# A helical minibinder against the SPATA4 calponin-homology domain

A lysine projects from a loop of the calponin-homology domain of human spermatogenesis-associated protein 4 (SPATA4), offering a binder both a charged tip and a long hydrocarbon stem. It belongs to a largely polar site that also holds two arginines and another lysine. Variants of a 76-residue minibinder were compared against this site. All structures and outcomes here were predicted by computation, and none was measured.

Target sequence: SRLSRSVLRWLQGLDLSFFPRNINRDFSNGFLIAEIFCIYYPWELELSSFENGTSLKVKLDNWAQLEKFLARKKFKLPKELIHGTIHCKAGVPEILIEEVYTLLTHR

Starting binder: SPQEELEAELIDEMVNRFSEQYAILDDLASPADVERFLALQQKFEEAVDDKEPFADIVALYEETDDHFQAVMRRLQ

The two are predicted to dock like this:
Amino acid sequence: SRLSRSVLRWLQGLDLSFFPRNINRDFSNGFLIAEIFCIYYPWELELSSFENGTSLKVKLDNWAQLEKFLARKKFKLPKELIHGTIHCKAGVPEILIEEVYTLLTHR
Amino acid sequence: SPQEELEAELIDEMVNRFSEQYAILDDLASPADVERFLALQQKFEEAVDDKEPFADIVALYEETDDHFQAVMRRLQ
């Protein structure tokens, strides 16, 4: 139900525009995930196209852009993790974040 | 302010309770009951983001929790 120590240190080291206070709430719209991918691939993803808002339309638009990027990179992130993260399903955002950590750090 | 920080902590607790309730409903409840829960949850999230009065946020929380409790009673 909580992020591993390694993932927390990794997130802190990225110096994100804001640090998530509530994992269920703050990862829901995909903005922080987009920011993370922009840090690793600054010429392949533009953070300015993402919006940090809470409406369902904003969440779906952000994740649609992320899914196109993920497909382009051939990164596999299960749609059920995305759906559960959008809707703040307990335990799901943590799994999604762990998957992103593994993809980007080769662990 | 101390009052604003207390309200933020209570909202965090409400968000986490809804996340757990959703996980239960998604497993056990009808699609219609899940859809209504998610609509209520979305209203709550937007009220928080729009900085609506705390009493209105609590009212949305109570409405959402009432729906959850009613669904759980029907499943017994």

Along helix 1 of the starting binder, D12 formed a salt bridge with target R21, V15 lay against R25, and N16 and S19 hydrogen-bonded to N24. Farther along, binder Y22, A23 and D26 surrounded the loop lysine, target K89. On helix 2, L38 rested on target H87, Q42 and D49 hydrogen-bonded to T54, and E45 paired with K59.

Each candidate was made from the best design so far, called the parent sequence, and compared with it.

## The K89 loop and the T54 edge

Y22N, on helix 1, came out behind in the prediction. The tyrosine had lain against target H87 and K89. Asparagine still touched K89 and added a hydrogen bond to the H87 backbone, while binder Q42 gained one to target K59. These polar gains apparently could not replace the broad surface of an aromatic ring.

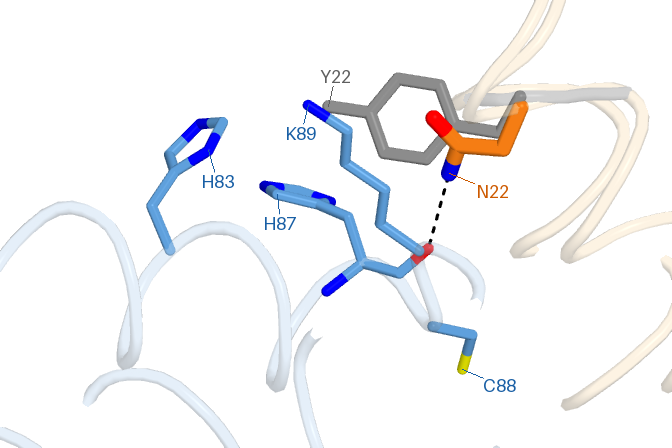
Y22N beside target H87 and K89, with the old side chain in gray, the new one in orange and target residues in blue. Only one of the repeated predictions is pictured each time, with dashes for its possible hydrogen bonds; some don't hold up in repeat predictions, and the text doesn't count them.

Y22D fell far behind. Where tyrosine had covered target H87 and K89, there was now no reliably placed complex to inspect. An acid near a lysine may look attractive, but aspartate is short and costly to strip of water, which may have compounded the loss of the ring.

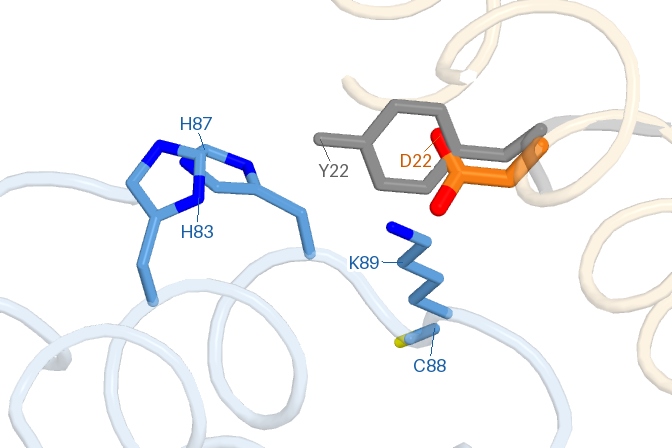
Y22D laid onto the parent's pose, near target H83, H87 and K89.

On helix 2, E46R came out behind the parent sequence. The glutamate had only grazed target T54, S55 and L56, and arginine grazed T54 alone. Such faint contacts explain little, although extra positive charge may be unwelcome at a site already rich in basic residues.

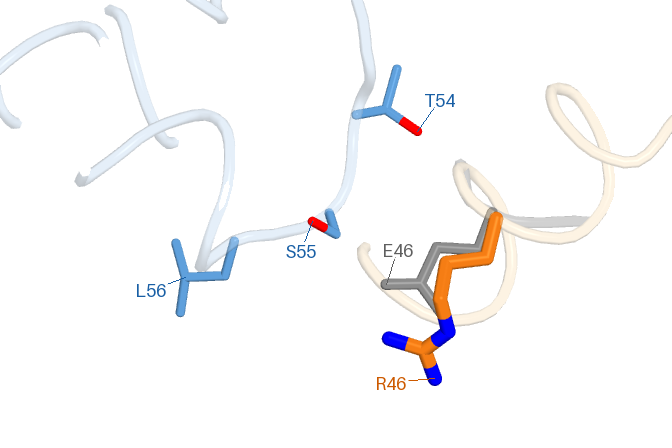
E46R with target T54, S55 and L56.

The prediction put A23D far behind. Alanine had sat against target K89, and the variant could not be docked with confidence. A methyl group suits the hydrocarbon stem of a lysine, whereas a larger, charged group probably crowded this part of helix 1.

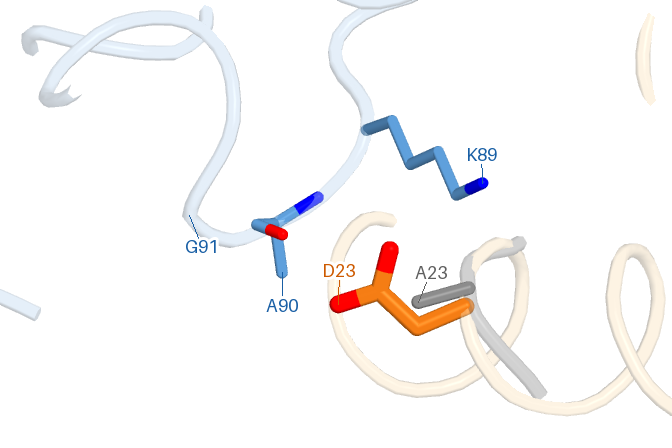
A23D superimposed on the parent's pose, beside target K89, A90 and G91.

E9I+S19R+Y22P+E46D also finished far behind, with no dependable binding arrangement. Binder E9 and E46 had been peripheral, but S19 had nestled among target N24, C88 and A90. Arginine there may have been too large, and proline both removed the Y22 ring and risked kinking helix 1. The individual effects could not be separated.

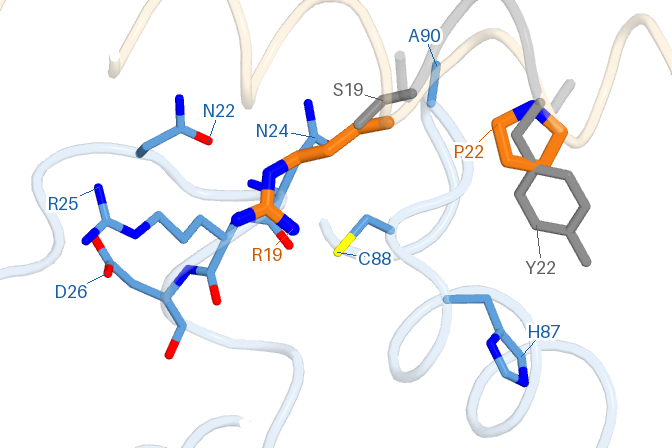
S19R and Y22P on the parent's pose, with target N24, H87, C88 and A90.

E45Q landed far behind in the prediction. On helix 2, the glutamate had formed a salt bridge with target K59, and with glutamine the binder's placement became uncertain. The two side chains have nearly the same shape, which suggests that this parent sequence relied on the charge.

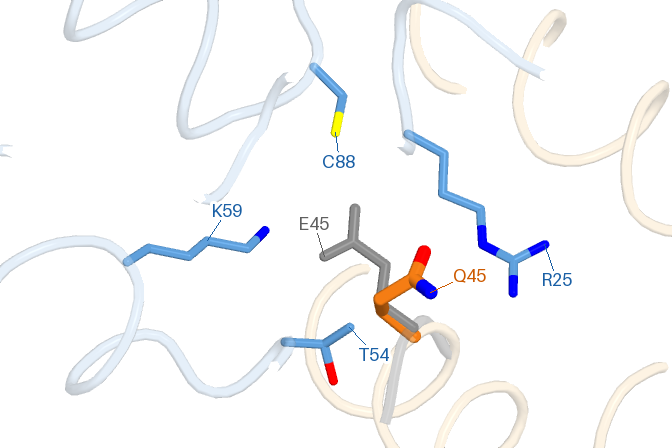
E45Q overlaid on the parent's pose, near target T54, K59 and C88.

Y22G came out behind. Glycine kept none of the ring's contacts with target H87 and K89, and it also tends to loosen helices. Elsewhere, binder V15 shifted from target R25 to N22, and Q42 gained a hydrogen bond to K59. Removing the side chain cost less than installing aspartate, so lost packing was probably only part of the trouble with Y22D.

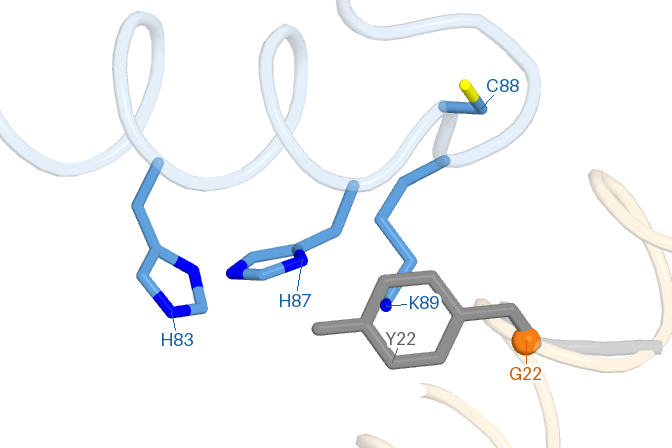
Y22G with target H87, C88 and K89.

## Around target R21, N24 and R25

S19Q+Q41N+Q42Y+V48W trailed far behind the parent sequence. Several new contacts appeared: Y42 lay on target L56 and hydrogen-bonded to K59, H87 and the I86 backbone, while W48 reached R25. Binder N41 made no lasting contact. Q19 bonded to target N22 in place of the serine's bonds to N24 and the C88 backbone.

Meanwhile, the salt bridges from binder D12 and E45 disappeared, as did the bond from N16 to target N24. The larger side chains may have made their own contacts at the expense of the existing polar network.

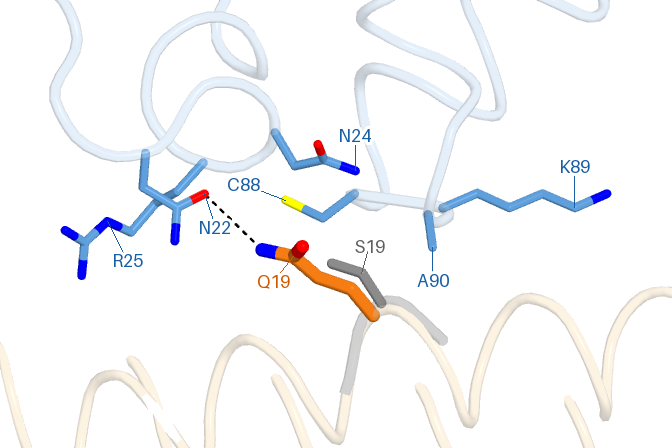
S19Q among target N22, N24, C88 and A90.

D12N came out behind in the prediction. The aspartate on helix 1 had combined a salt bridge to target R21 with a backbone hydrogen bond to N22. Asparagine bonded only to N22, pointing to the lost charge pair as the likely cost.

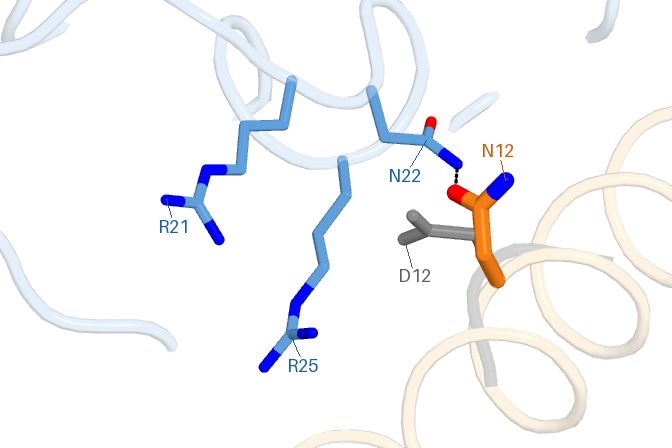
D12N with target R21, N22 and R25.

V15I came out ahead and was carried into a new parent sequence. Like valine, isoleucine rested against target R25, and its extra carbon may have covered the arginine's stem more fully. Binder Q42 also gained a hydrogen bond to target K59, although that bond had appeared in losing candidates too.

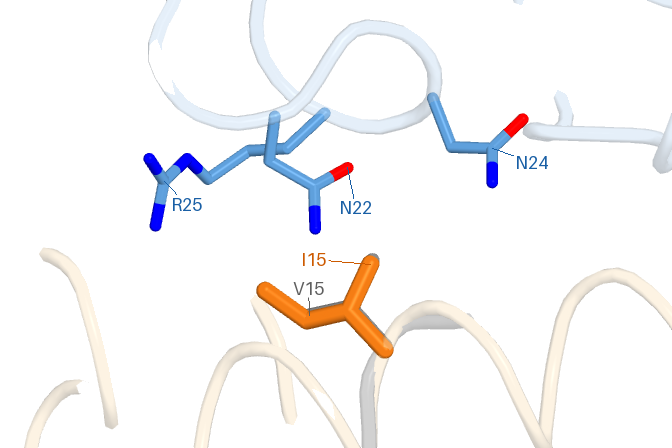
V15I beside target N22, N24 and R25.

Added to the I15 parent, A8E dropped far behind. The alanine, early in helix 1, had just brushed target R21, and the variant yielded no trustworthy complex. Glutamate near an arginine would ordinarily seem compatible, and the contacts do not explain this result.

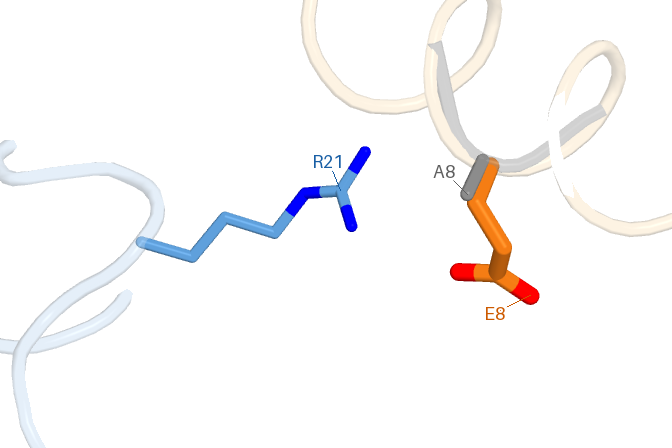
A8E placed on the parent's pose, next to target R21.

A8E+D12M+E45A+E46K likewise ended far behind, without a settled placement. In this parent, D12 had bridged to both target R21 and R25, and E45 to K59. The edits removed those pairings, reversed a peripheral charge at position 46 and repeated A8E, leaving several plausible causes.

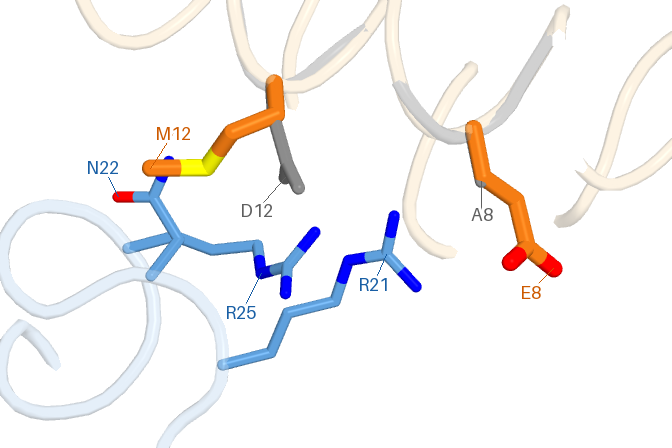
D12M and A8E laid onto the parent's pose, with target R21, N22 and R25.

## The L56 and H87 side, and the arginine pair

L38I+Q41F+Q42E+D65S came out behind in the prediction. On helix 2, I38 preserved the contact with target H87, and F41 settled against C88, as did the unedited binder F18. E42 still touched target L56 but lacked the glutamine's hydrogen bonds to K59 and the T54 backbone. Position 65, on helix 3, made no stable target contact before or after. Glutamate cannot donate a hydrogen bond as glutamine does, which may have mattered, but Q42E was not tested alone.

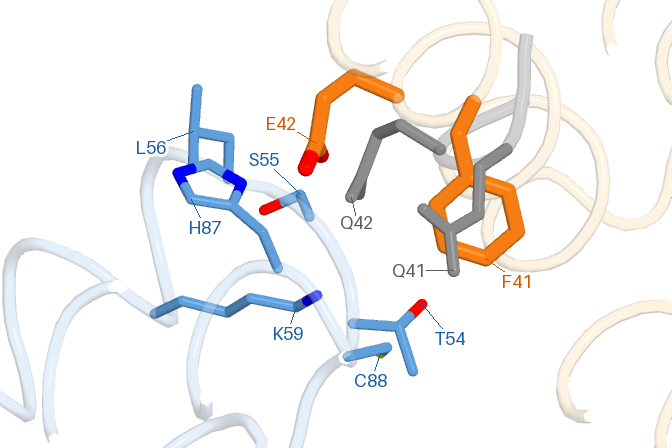
Q42E and Q41F with target T54, L56, K59, H87 and C88.

D12N, now made on the I15 parent, fell far behind. The aspartate had been pairing with target R21 and R25, and its neutral replacement left no convincing docked structure. The penalty exceeded that in the starting binder, perhaps because the charge now served both arginines.

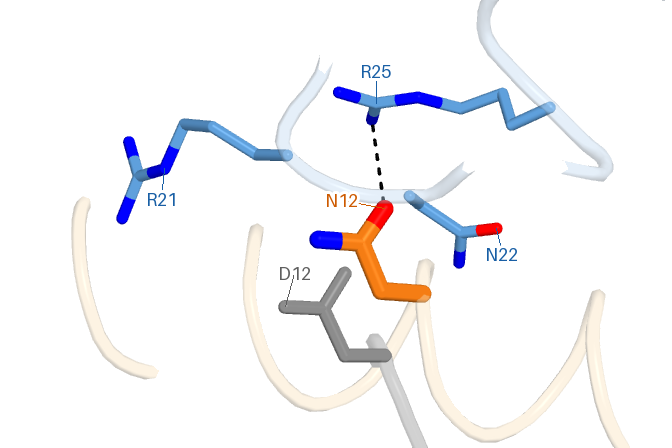
D12N near target R21, N22 and R25.

I15W moved ahead in the prediction and became the parent sequence. Tryptophan kept the contact with target R25, while binder Q42 lost its hydrogen bond to K59. A broad indole ring can lie favorably against an arginine, a plausible reason for the gain even though the partner residue stayed the same.

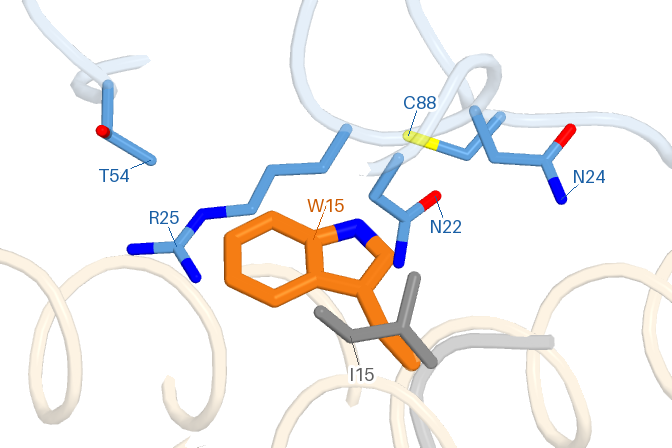
I15W with target N24, R25, T54 and C88.

## Across the site, from R21 to K59

Against the W15 parent, A8L+D12S+S19E+E45N came out far behind and could not be positioned reliably. Leucine replaced a marginal alanine, while the edits at 12 and 45 removed the acids paired with target R21, R25 and K59. S19E also put a longer, charged side chain where serine had fitted closely against target N24 and A90. Any of these could have contributed.

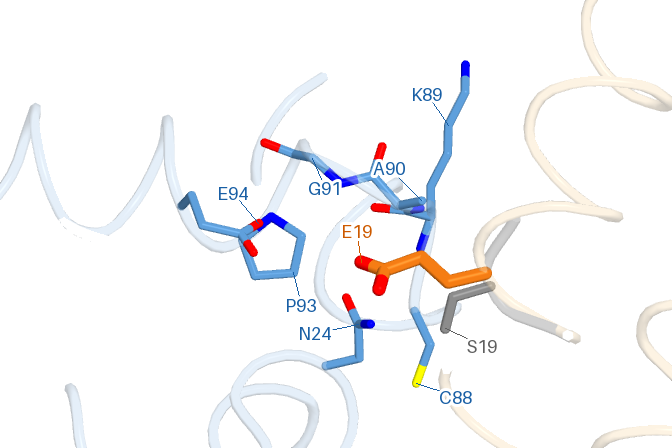
S19E superimposed on the parent's pose, among target N24, C88, K89 and A90.

E45L was far behind in the prediction. Leucine exchanged the salt bridge with target K59 for contact with T54. Helix 1 changed too: W15 reached target C88, but N16 lost its hydrogen bond to N24, S19 its packing against N24, and E20 its contact with A90. An edit on one helix thus appeared to disturb how the other was seated.

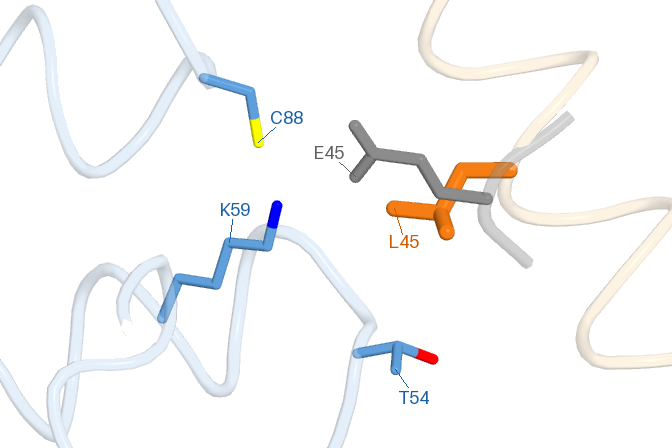
E45L beside target T54, K59 and C88.

A8E on the W15 parent came out about level and was not kept. Where alanine had skimmed target R21, glutamate formed a salt bridge with R25. Exposed charge pairs often add little because water competes for both partners. The same edit had been far behind alongside I15, so its effect depended on the surrounding sequence.

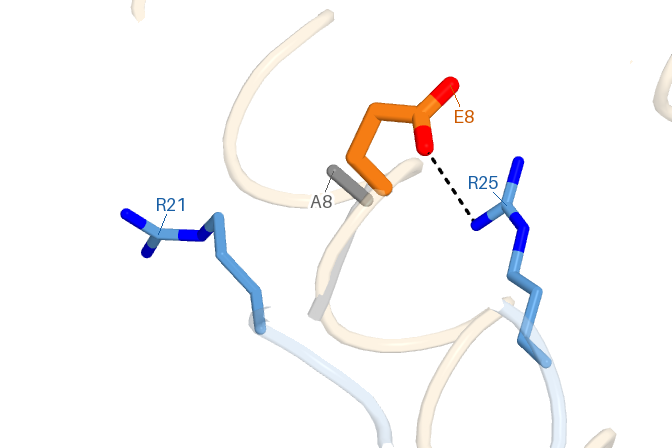
A8E with target R21 and R25.

W15V+F18L+E45L+V48A came out ahead in the prediction, and all four edits were kept. V15 still lay against target R25, A48 only brushed it as valine had, and L18, like the phenylalanine, made no persistent target contact. L45 gave up the salt bridge and lay at the fringe of target T54, K59 and C88.

Among unedited binder residues, D12 gained a backbone hydrogen bond to target N22, Q42 regained its bond to K59, and E46 settled onto T54. The hydrogen bonds from S19 to target N24 and from Q41 to the H87 backbone were lost.

E45L alone had been far behind, and valine had earlier ranked below larger residues at position 15. Smaller side chains at 15, 18 and 48 may together have let the helices sit differently, but no single edit can take the credit.

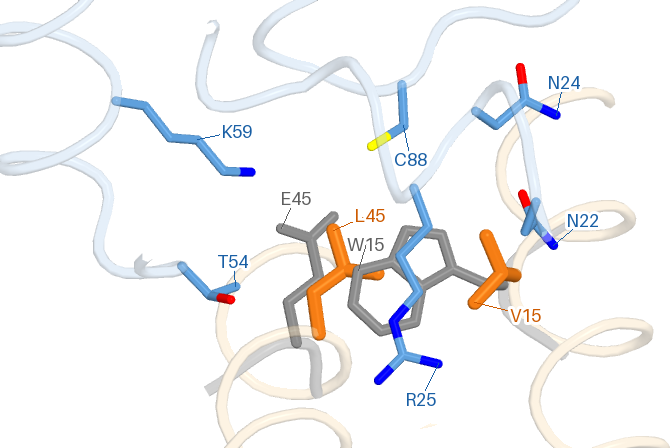
W15V and E45L with target N24, R25, T54 and K59.

## The whole interface

That candidate was the best overall, far ahead of the starting binder in the prediction and with a confidently modelled interface. Since position 15 had returned to valine, it differed from the start by F18L+E45L+V48A.

Final binder: SPQEELEAELIDEMVNRLSEQYAILDDLASPADVERFLALQQKFLEAADDKEPFADIVALYEETDDHFQAVMRRLQ

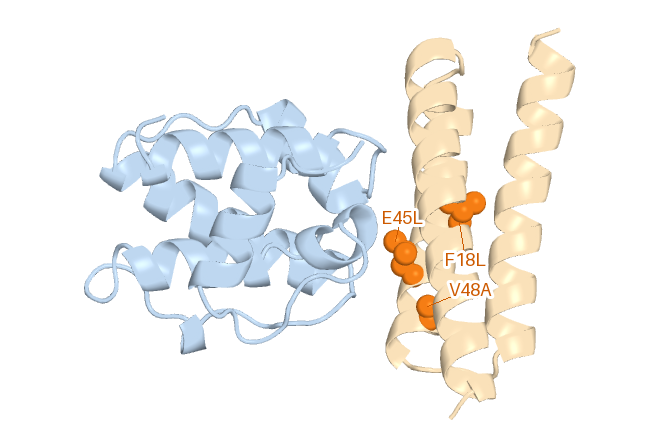
The final complex, with the target in pale blue, the binder in pale orange and side chains that differ from the start as orange spheres.

On helix 1, the predictions favor an acid at 12 for target R21, a hydrophobic side chain at 15 against R25, and tyrosine at 22 across H87 and K89. Larger residues helped at 15 as single edits, yet valine sufficed in the best combination. Small residues appear to suit positions 19 and 23, close to the target's C88 to A90 loop, although S19 was only changed alongside other positions. Binder N16, bonded to target N22 and N24, and D26, paired with K89, were never varied.

On helix 2, the favored design holds L38 against target H87, the Q42 amide between the T54 backbone and K59, and E46 and D49 against T54. Glutamate is preferred at 45 when that position changes alone, and leucine was favored only together with smaller residues at 15, 18 and 48. The predictions argue against neutralizing D12, removing the Y22 ring, placing aspartate at 22 or 23 merely because a lysine is near, and adding bulk that displaces the existing polar contacts.